# Fitting a helix to the surface of VapC

A phenylalanine sat at the heart of the site on the target, ribonuclease VapC from Hyphomicrobiales, with leucines and a second phenylalanine to one side and an accessible stretch of backbone to the other. A 65-residue minibinder laid its second helix across this surface.

Target sequence: MIVLDTNVISEADKPNPNAALTQWFGRQQQQELFLCGPVVMELAYGAERYLVRSGSDRYLTTLAGLQELFRGRILDFDGRSPALTGRIRALREASGHVISVQDAMIAAICIVHGATLATRNVRDFDGLDLGLVNPFEAMA

Starting binder sequence: MSPAERELLADYQRQLRELYAKEARLLAKAGGAEAEKIRQQVAGYANFLRFQYEVSLNGIKKKEQ

This is the structural model for those sequences.
């Protein structure tokens, strides 16, 4: 189970994606790739803003396609995740290593499900009890 | 199949043909571990192209409903 962060899934939609990411992505079994509620929220926000500014539904169309492809593989923000998010934020603030609400939500979902997080920004999750991979810097 | 779906499929098929043609040229000059690395890289990129195609196809189909 590998949860794709917003920066990974957004890069995968580009015409000429990062070469390391395309190779990493192609090596994964599709059934092992997941989204989560906070990632869908960020994608929807970006897609709706693009529609308002440009009149184009391009990214809404992509989002609908992603949600269909990942049907049954989009982890919800429920169960133990909300309270764990609050704990992560409080501990990070107390240690001087502030984490955004959205990143704390993603991290909590991954921890609760025992999932690895695929993200460009692995340092933002340092010290949390989850597996991390950076597909943009995948090792040979 | 709608015109949008047909165009998407044609583009996907063209990309695959170009990818496998490039593989054949690279393999003609390679052996052993290098050849296996080339095959793995091509298989990975083909899987990535399929992902992009499936997302786009599903999006077109949802929009047309």
């Amino acid at each position: 189970m590998i949860v794709l962060d917003t920066n990974v899934i957004s890069e995968a939609d580009k015409p000429n994606p990062n070469a390391a990411l395309t190779q990493w992505f192609g090596r994964q079994q599709q059934q092992e790739l997941f989204l989560c509620g906070p990632v869908v929220m960020e994608l929807a926000y970006g897609a709706e803003r693009y529609l308002v500014r440009s009149g184009s539904d391009r990214y809404l169309t992509t989002l609908a396609g992603l949600q269909e492809l990942f049907r049954g593989r989009i982890l919800d923000f429920d169960g133990r995740s909300p309270a764990l998010t609050g704990r992560i934020r409080a501990l990070r603030e107390a240690s001087g290593h502030v984490i955004s609400v959205q990143d704390a939500m993603i991290a909590a979902i991954c921890i609760v499900h025992g999932a690895t997080l695929a993200t460009r920004n692995v340092r933002d999750f340092d010290g949390l009890d989850l597996g991390l991979v950076n597909p943009f810097e995948a090792m040979a | 199949m709608s015109p949008a779906e047909r165009e998407l499929l044609a583009d996907y098929q063209r990309q695959l043909r170009e990818l496998y043609a490039k593989e054949a040229r690279l393999l003609a000059k390679a052996g052993g571990a290098e050849a296996e690395k080339i095959r793995q890289q091509v298989a990975g990129y083909a899987n990535f192209l399929r992902f992009q195609y499936e997302v786009s196809l599903n999006g077109i189909k949802k929009k047309e409903q």

Every structure and binding effect described here was predicted by computation, and none was measured. A script chose the mutations, and each mutant was built on and compared with the incumbent, the best design up to that point.

In the starting model, binder residues Q41, Y45 and N47 lay along the target helix bearing T22, Q23 and G26. Binder F48 and F51 met the central phenylalanine, target F25, while binder Q52 reached the accessible backbone. The rest of the binder helix ran past target residues between D57 and L69.

## 1. Q52Y

Binder Q52, which hydrogen-bonded to the backbone of target A12 and K14, became tyrosine. With Q52Y in place, the binder was predicted to bind far worse than the starting design. No reliable pose emerged, so there were no new contacts to read. A rigid ring probably could not present a hydrogen-bond donor where the slender glutamine had.

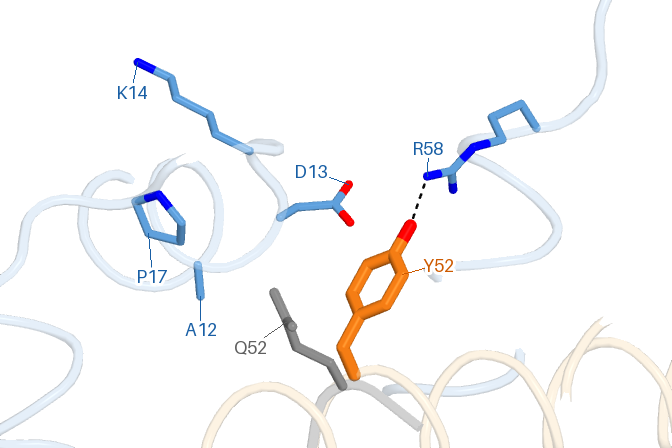
Q52Y, with the old side chain in gray, the new one in orange, and target residues including A12, D13 and K14 in blue. Only one of the repeated predictions is pictured each time, with dashes for its possible hydrogen bonds; the description keeps to bonds found in a majority of the models.

## 2. G59E

Binder G59, which only grazed target T61 and G65, became glutamate. Binding was expected to fall sharply relative to the incumbent. The mutant could not be placed on the target with confidence. Glycine may have let the helices approach closely, leaving little room for a long, charged side chain.

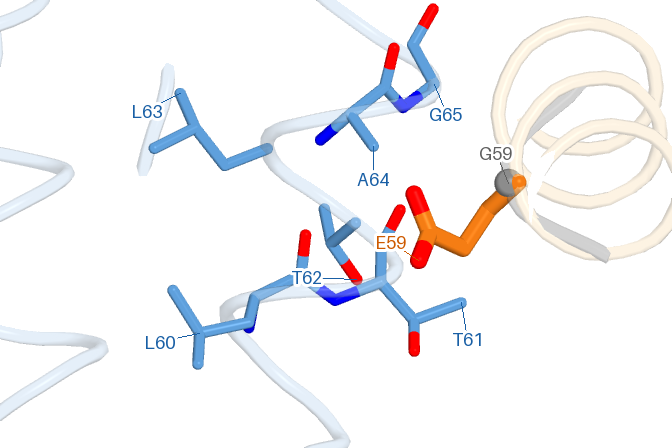
G59E laid onto the earlier design's pose, near target T61, A64 and G65.

## 3. Q41L and F51I

Binder Q41, which rested on target Q23 and made a backbone hydrogen bond with it, became leucine. Binder F51, nestled against target F25, L66, L69 and F70, became isoleucine. Versus the incumbent, this was predicted to be much the weaker binder, and its pose was uncertain. The shorter, branched isoleucine may have underfilled the hydrophobic patch, although either mutation could have been responsible.

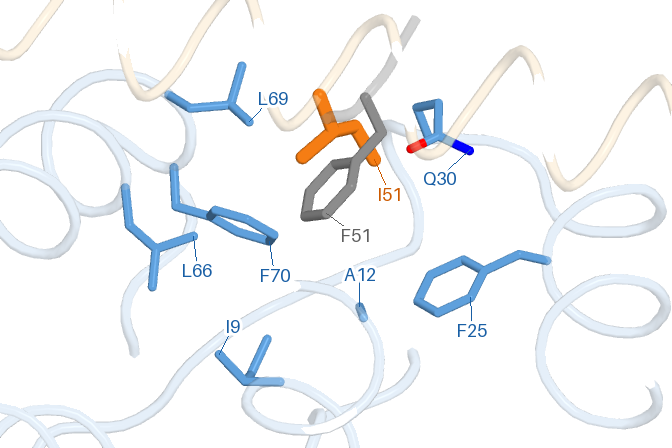
F51I among target F25, L66, L69 and F70.

## 4. F48W

Tryptophan replaced binder F48, whose ring lay against target A12, P17, T22 and F25. In the prediction, the mutant underperformed the incumbent by a wide margin. W48 still touched target P17, T22 and F25, but exchanged packing against A12 for a hydrogen bond to its backbone. The larger ring probably fitted too awkwardly for that bond to compensate.

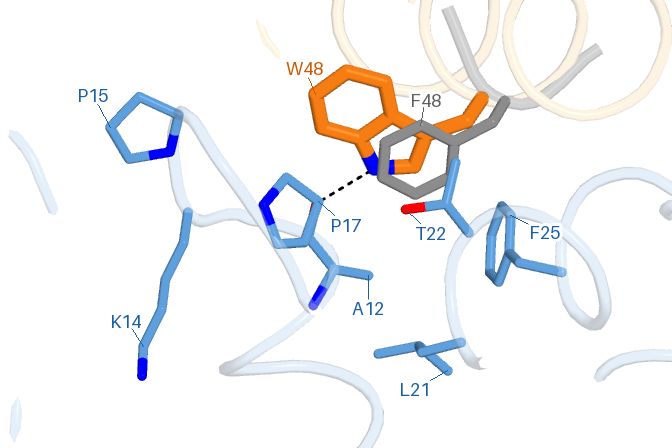
F48W beside target A12, P17, T22 and F25.

## 5. K62E and K63Q

Neighboring binder lysines changed together: K62 touched target A64 and sat near the similarly charged R71, while K63 formed a salt bridge with target D57. The predicted effect of K62E and K63Q on binding was unfavorable.

E62 kept the A64 contact but now lay near negative target E68. Q63 hydrogen-bonded to target D57 and T61 and leaned on T61. Trading one repulsion for another while giving up a salt bridge may explain the decline.

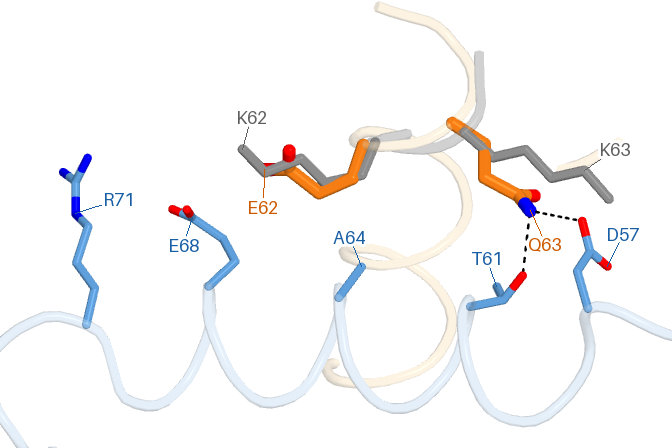
K62E and K63Q with target D57, T61, A64, E68 and R71.

## 6. E54F

Binder E54, which leaned on target L69, became phenylalanine. With E54F in place, the binder was expected to bind worse than the incumbent. The new ring scarcely reached L69. Phenylalanine and leucine are natural partners, but the geometry here apparently did not bring them together.

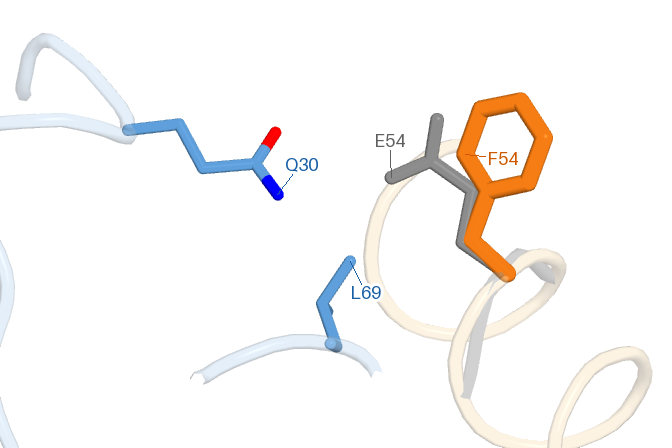
E54F near target Q30 and L69.

## 7. F48Y

F48Y added a hydroxyl to the binder ring that contacted target A12, P17, T22 and F25. Binding was expected to decrease relative to the incumbent.

Y48 hydrogen-bonded to the backbone of target A12 and K14 and kept its other packing, but lost F25. Farther along, binder K62 no longer touched target A64 or sat near R71. As with tryptophan, extra hydrogen bonding seemed a poor exchange for phenylalanine's fit.

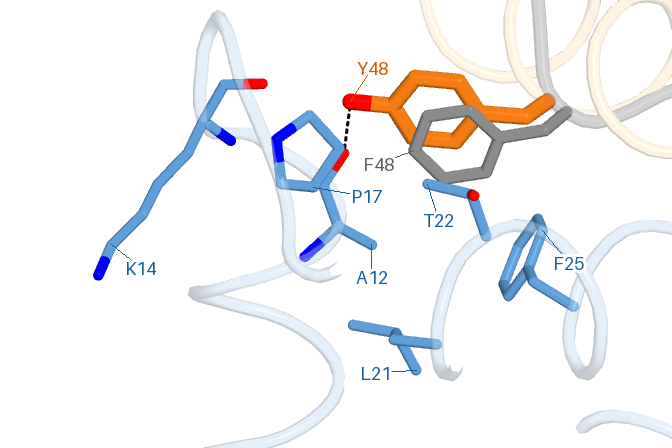
F48Y beside target A12, K14, P17, T22 and F25.

## 8. F51Y and Q52R

Binder F51, on target F25, L66, L69 and F70, became tyrosine, while binder Q52, bonded to the backbone of target A12 and K14, became arginine. Versus the incumbent, this was predicted to be the stronger binder, and both mutations were carried forward.

Each new residue kept its predecessor's partners, and binder K62 was no longer close to target R71. Arginine's long, flexible side chain may have suited the backbone oxygens, while tyrosine preserved the aromatic packing. Such similar contacts did not reveal which mutation supplied the gain.

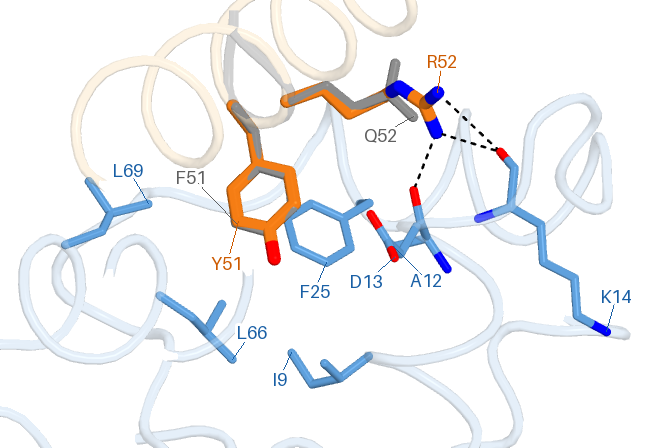
F51Y and Q52R with target A12, K14, F25, L66 and L69.

## 9. Q40N and R52I

Binder Q40, with no consistent target contact, became asparagine, and binder R52, bonded to the backbone of target A12 and K14, became isoleucine. The computed effect on binding was strongly unfavorable, and no dependable pose was found. Isoleucine's side chain cannot donate hydrogen bonds, making R52I the likelier cause, though it was not tested alone.

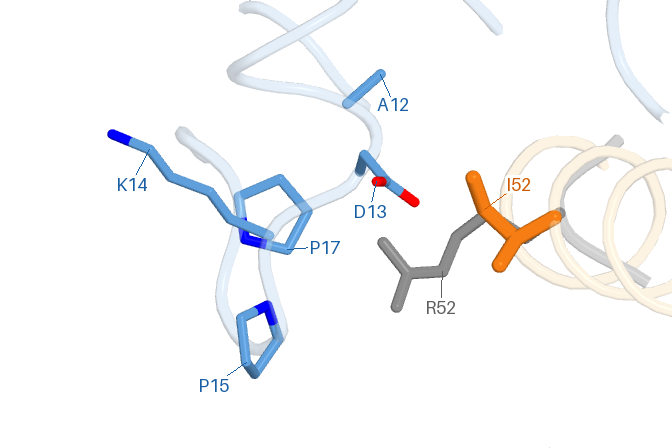
R52I near target A12, D13 and K14.

## 10. N58P

Proline replaced binder N58, a helical residue lying against target G65 and E68. With N58P in place, the binder was predicted to bind far worse than the incumbent.

P58 kept those neighbors, but binder R52 lost its hydrogen bond to target A12, and binder V55 and K62 lost their packing on target G65 and A64, respectively. Proline lacks the backbone NH that a helix relies on, so a distortion probably spread along the interface.

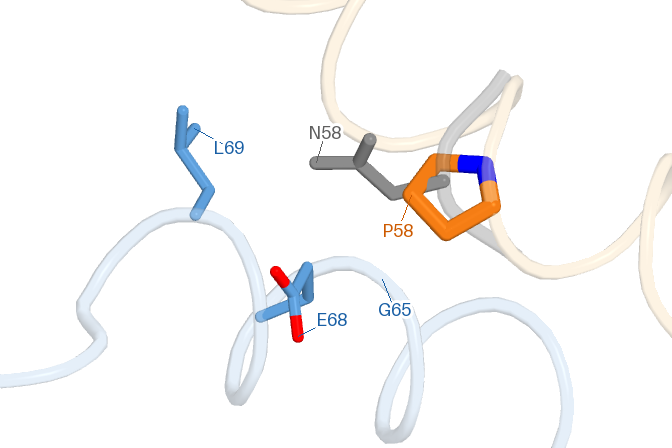
N58P beside target G65, E68 and L69.

## 11. Y45L and N58Y

Binder Y45, resting on target T22, became leucine, and binder N58, against target G65 and E68, became tyrosine. Binding was expected to stay about level with the incumbent, which was retained. L45 only brushed target T22 and Q23, whereas Y58 kept its neighbors and added target L69. A loss and a gain may have cancelled, or neither mattered much.

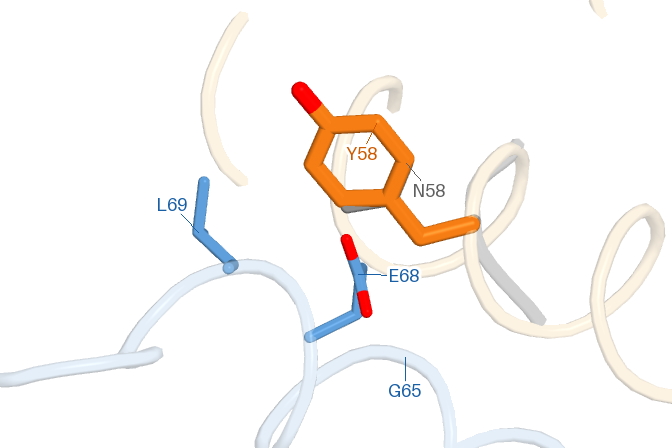
N58Y beside target G65, E68 and L69.

## 12. F48N and R52Y

Asparagine replaced binder F48, which contacted target A12, P17, T22 and F25, and tyrosine replaced binder R52, which bonded to the backbone of target A12 and K14. Versus the incumbent, this was predicted to be a far weaker binder. Its placement was unreliable. Losing a hydrophobic ring and a flexible donor together plausibly undermined this part of the interface.

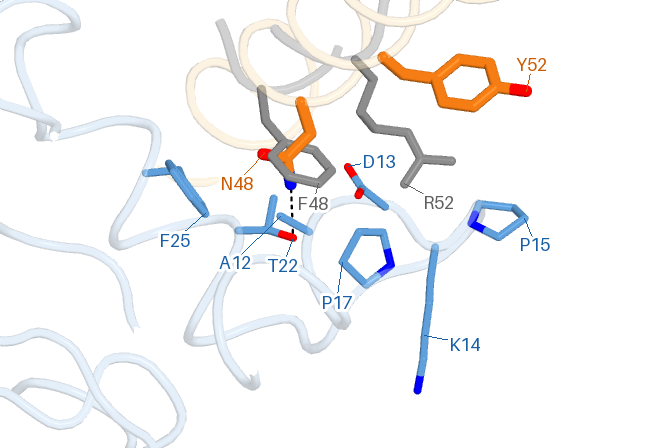
F48N and R52Y with target A12, K14, P17, T22 and F25.

## 13. R52H and K62I

Binder R52, bonded to the backbone of target A12 and K14, became histidine. Binder K62, which in this incumbent touched target A64 and E68 and formed a salt bridge with the latter, became isoleucine. In the prediction, the mutant underperformed the incumbent.

H52 merely skimmed target A12 and D13, I62 kept only A64, and binder Y51 lost target F70. Histidine was probably too short to replace arginine, though the missing salt bridge could also have contributed.

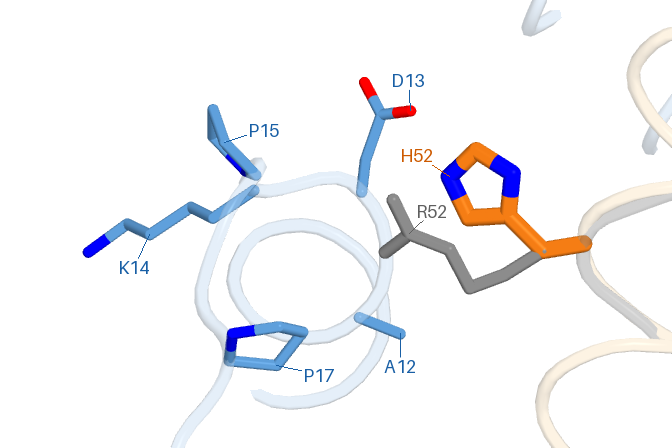
R52H near target A12, D13 and K14.

## 14. R52E and K62L

The same binder residues changed again: R52, at the backbone of target A12 and K14, to glutamate, and K62, at target A64 and E68, to leucine. The predicted effect on binding was strongly unfavorable.

E52 lost the backbone bonds and sat near negative target D13. L62 touched only A64, and binder Y51 again lost target F70. A carboxylate cannot donate to backbone oxygens, and repulsion from D13 may have compounded the other losses.

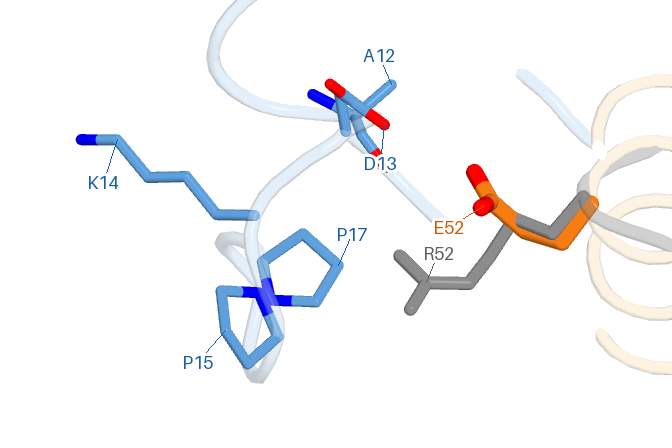
R52E near target A12, D13 and K14.

## 15. G44A

Binder G44, in only glancing contact with target T22 and G26, became alanine. With G44A in place, the binder was predicted to bind better, and this mutant became the incumbent. A44 settled against target Q23 and G26. Its methyl group probably filled a small gap, and alanine's preference for helices may also have steadied the binder.

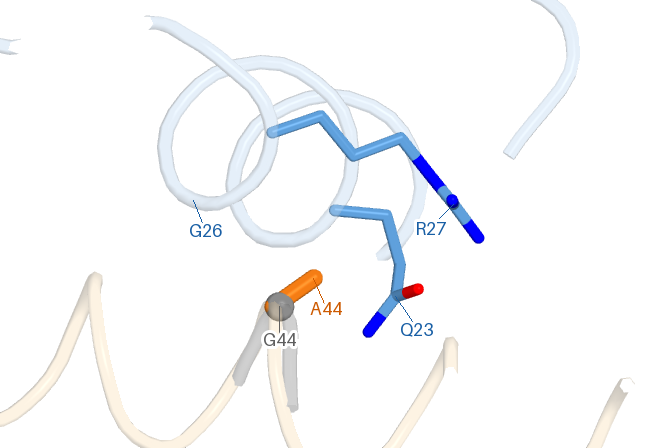
G44A beside target Q23, G26 and R27.

## 16. G32P and A44E

Binder G32, a loop residue without a lasting target contact, became proline, while binder A44, against target Q23 and G26, became glutamate. Binding was expected to decrease relative to the incumbent.

P32 likewise made no regular contact. E44 touched target G26 and R27 and formed a salt bridge with R27, but binder Q41 lost its hydrogen bond and packing with target Q23. Glutamate may have crowded this end of the interface, although an effect of proline on the loop could not be excluded.

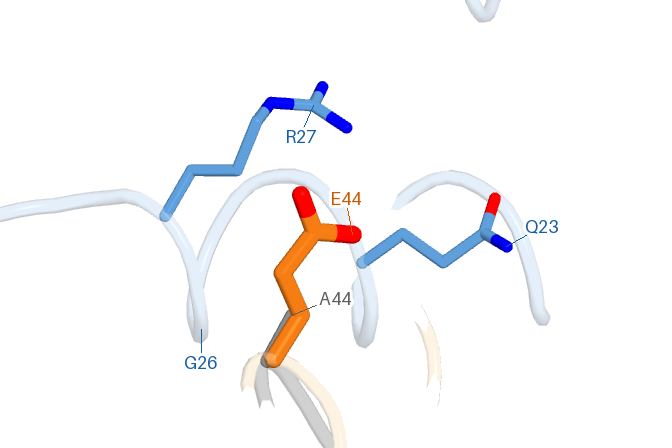
A44E beside target Q23, G26 and R27.

## 17. Q41S and R52Y

Serine replaced binder Q41, the partner of target Q23, and tyrosine replaced binder R52, bonded to the backbone of target A12 and K14. Versus the incumbent, this was predicted to be much the weaker binder. As with every mutant carrying Y52, no trustworthy pose emerged. That pattern pointed to the tyrosine and left the effect of Q41S unresolved.

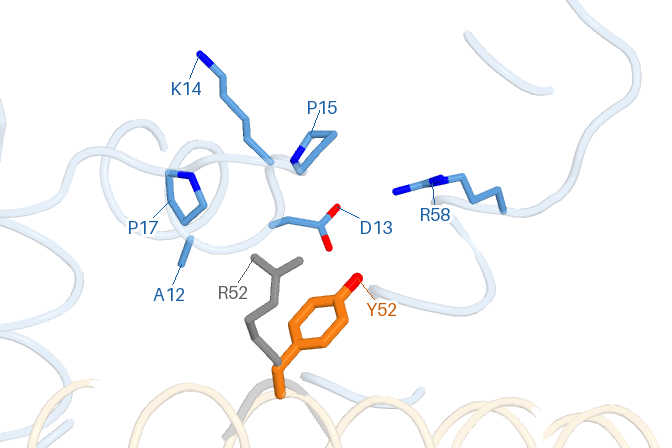
R52Y laid onto the earlier design's pose, near target A12, D13 and K14.

## What VapC wanted from a binder

The best design was mutant 15, carrying G44A, F51Y and Q52R. It was predicted to bind far better than the start, and its interface was modelled with confidence.

Final binder sequence: MSPAERELLADYQRQLRELYAKEARLLAKAGGAEAEKIRQQVAAYANFLRYRYEVSLNGIKKKEQ

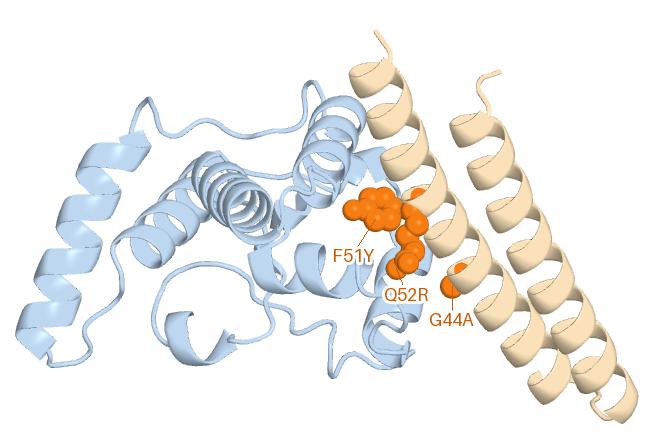
The final complex, with the target in pale blue, the binder in pale orange, and the side chains from G44A, F51Y and Q52R as orange spheres.

The predictions favored an unbroken helix with an aromatic center: phenylalanine at binder position 48, against target A12, P17, T22 and F25, and tyrosine or phenylalanine at 51, against target F25, L66, L69 and F70. At binder position 52 they favored a long, flexible donor, arginine or glutamine, reaching the backbone of target A12 and K14.

Around that center, they favored small binder residues, alanine at 44 and glycine at 59. The best design also kept binder Q41 on target Q23, binder V55 on target G65 and L66, and the lysines at 62 and 63, the latter paired with target D57, though none of these was tested alone.

The predictions argued against larger or more polar side chains at binder position 48, rings, branched hydrophobes or acids at 52, phenylalanine at 54, proline at 58 and glutamate at 59. They favored preserving the close fit of the helix over adding a hydrogen bond or salt bridge at the expense of existing contacts.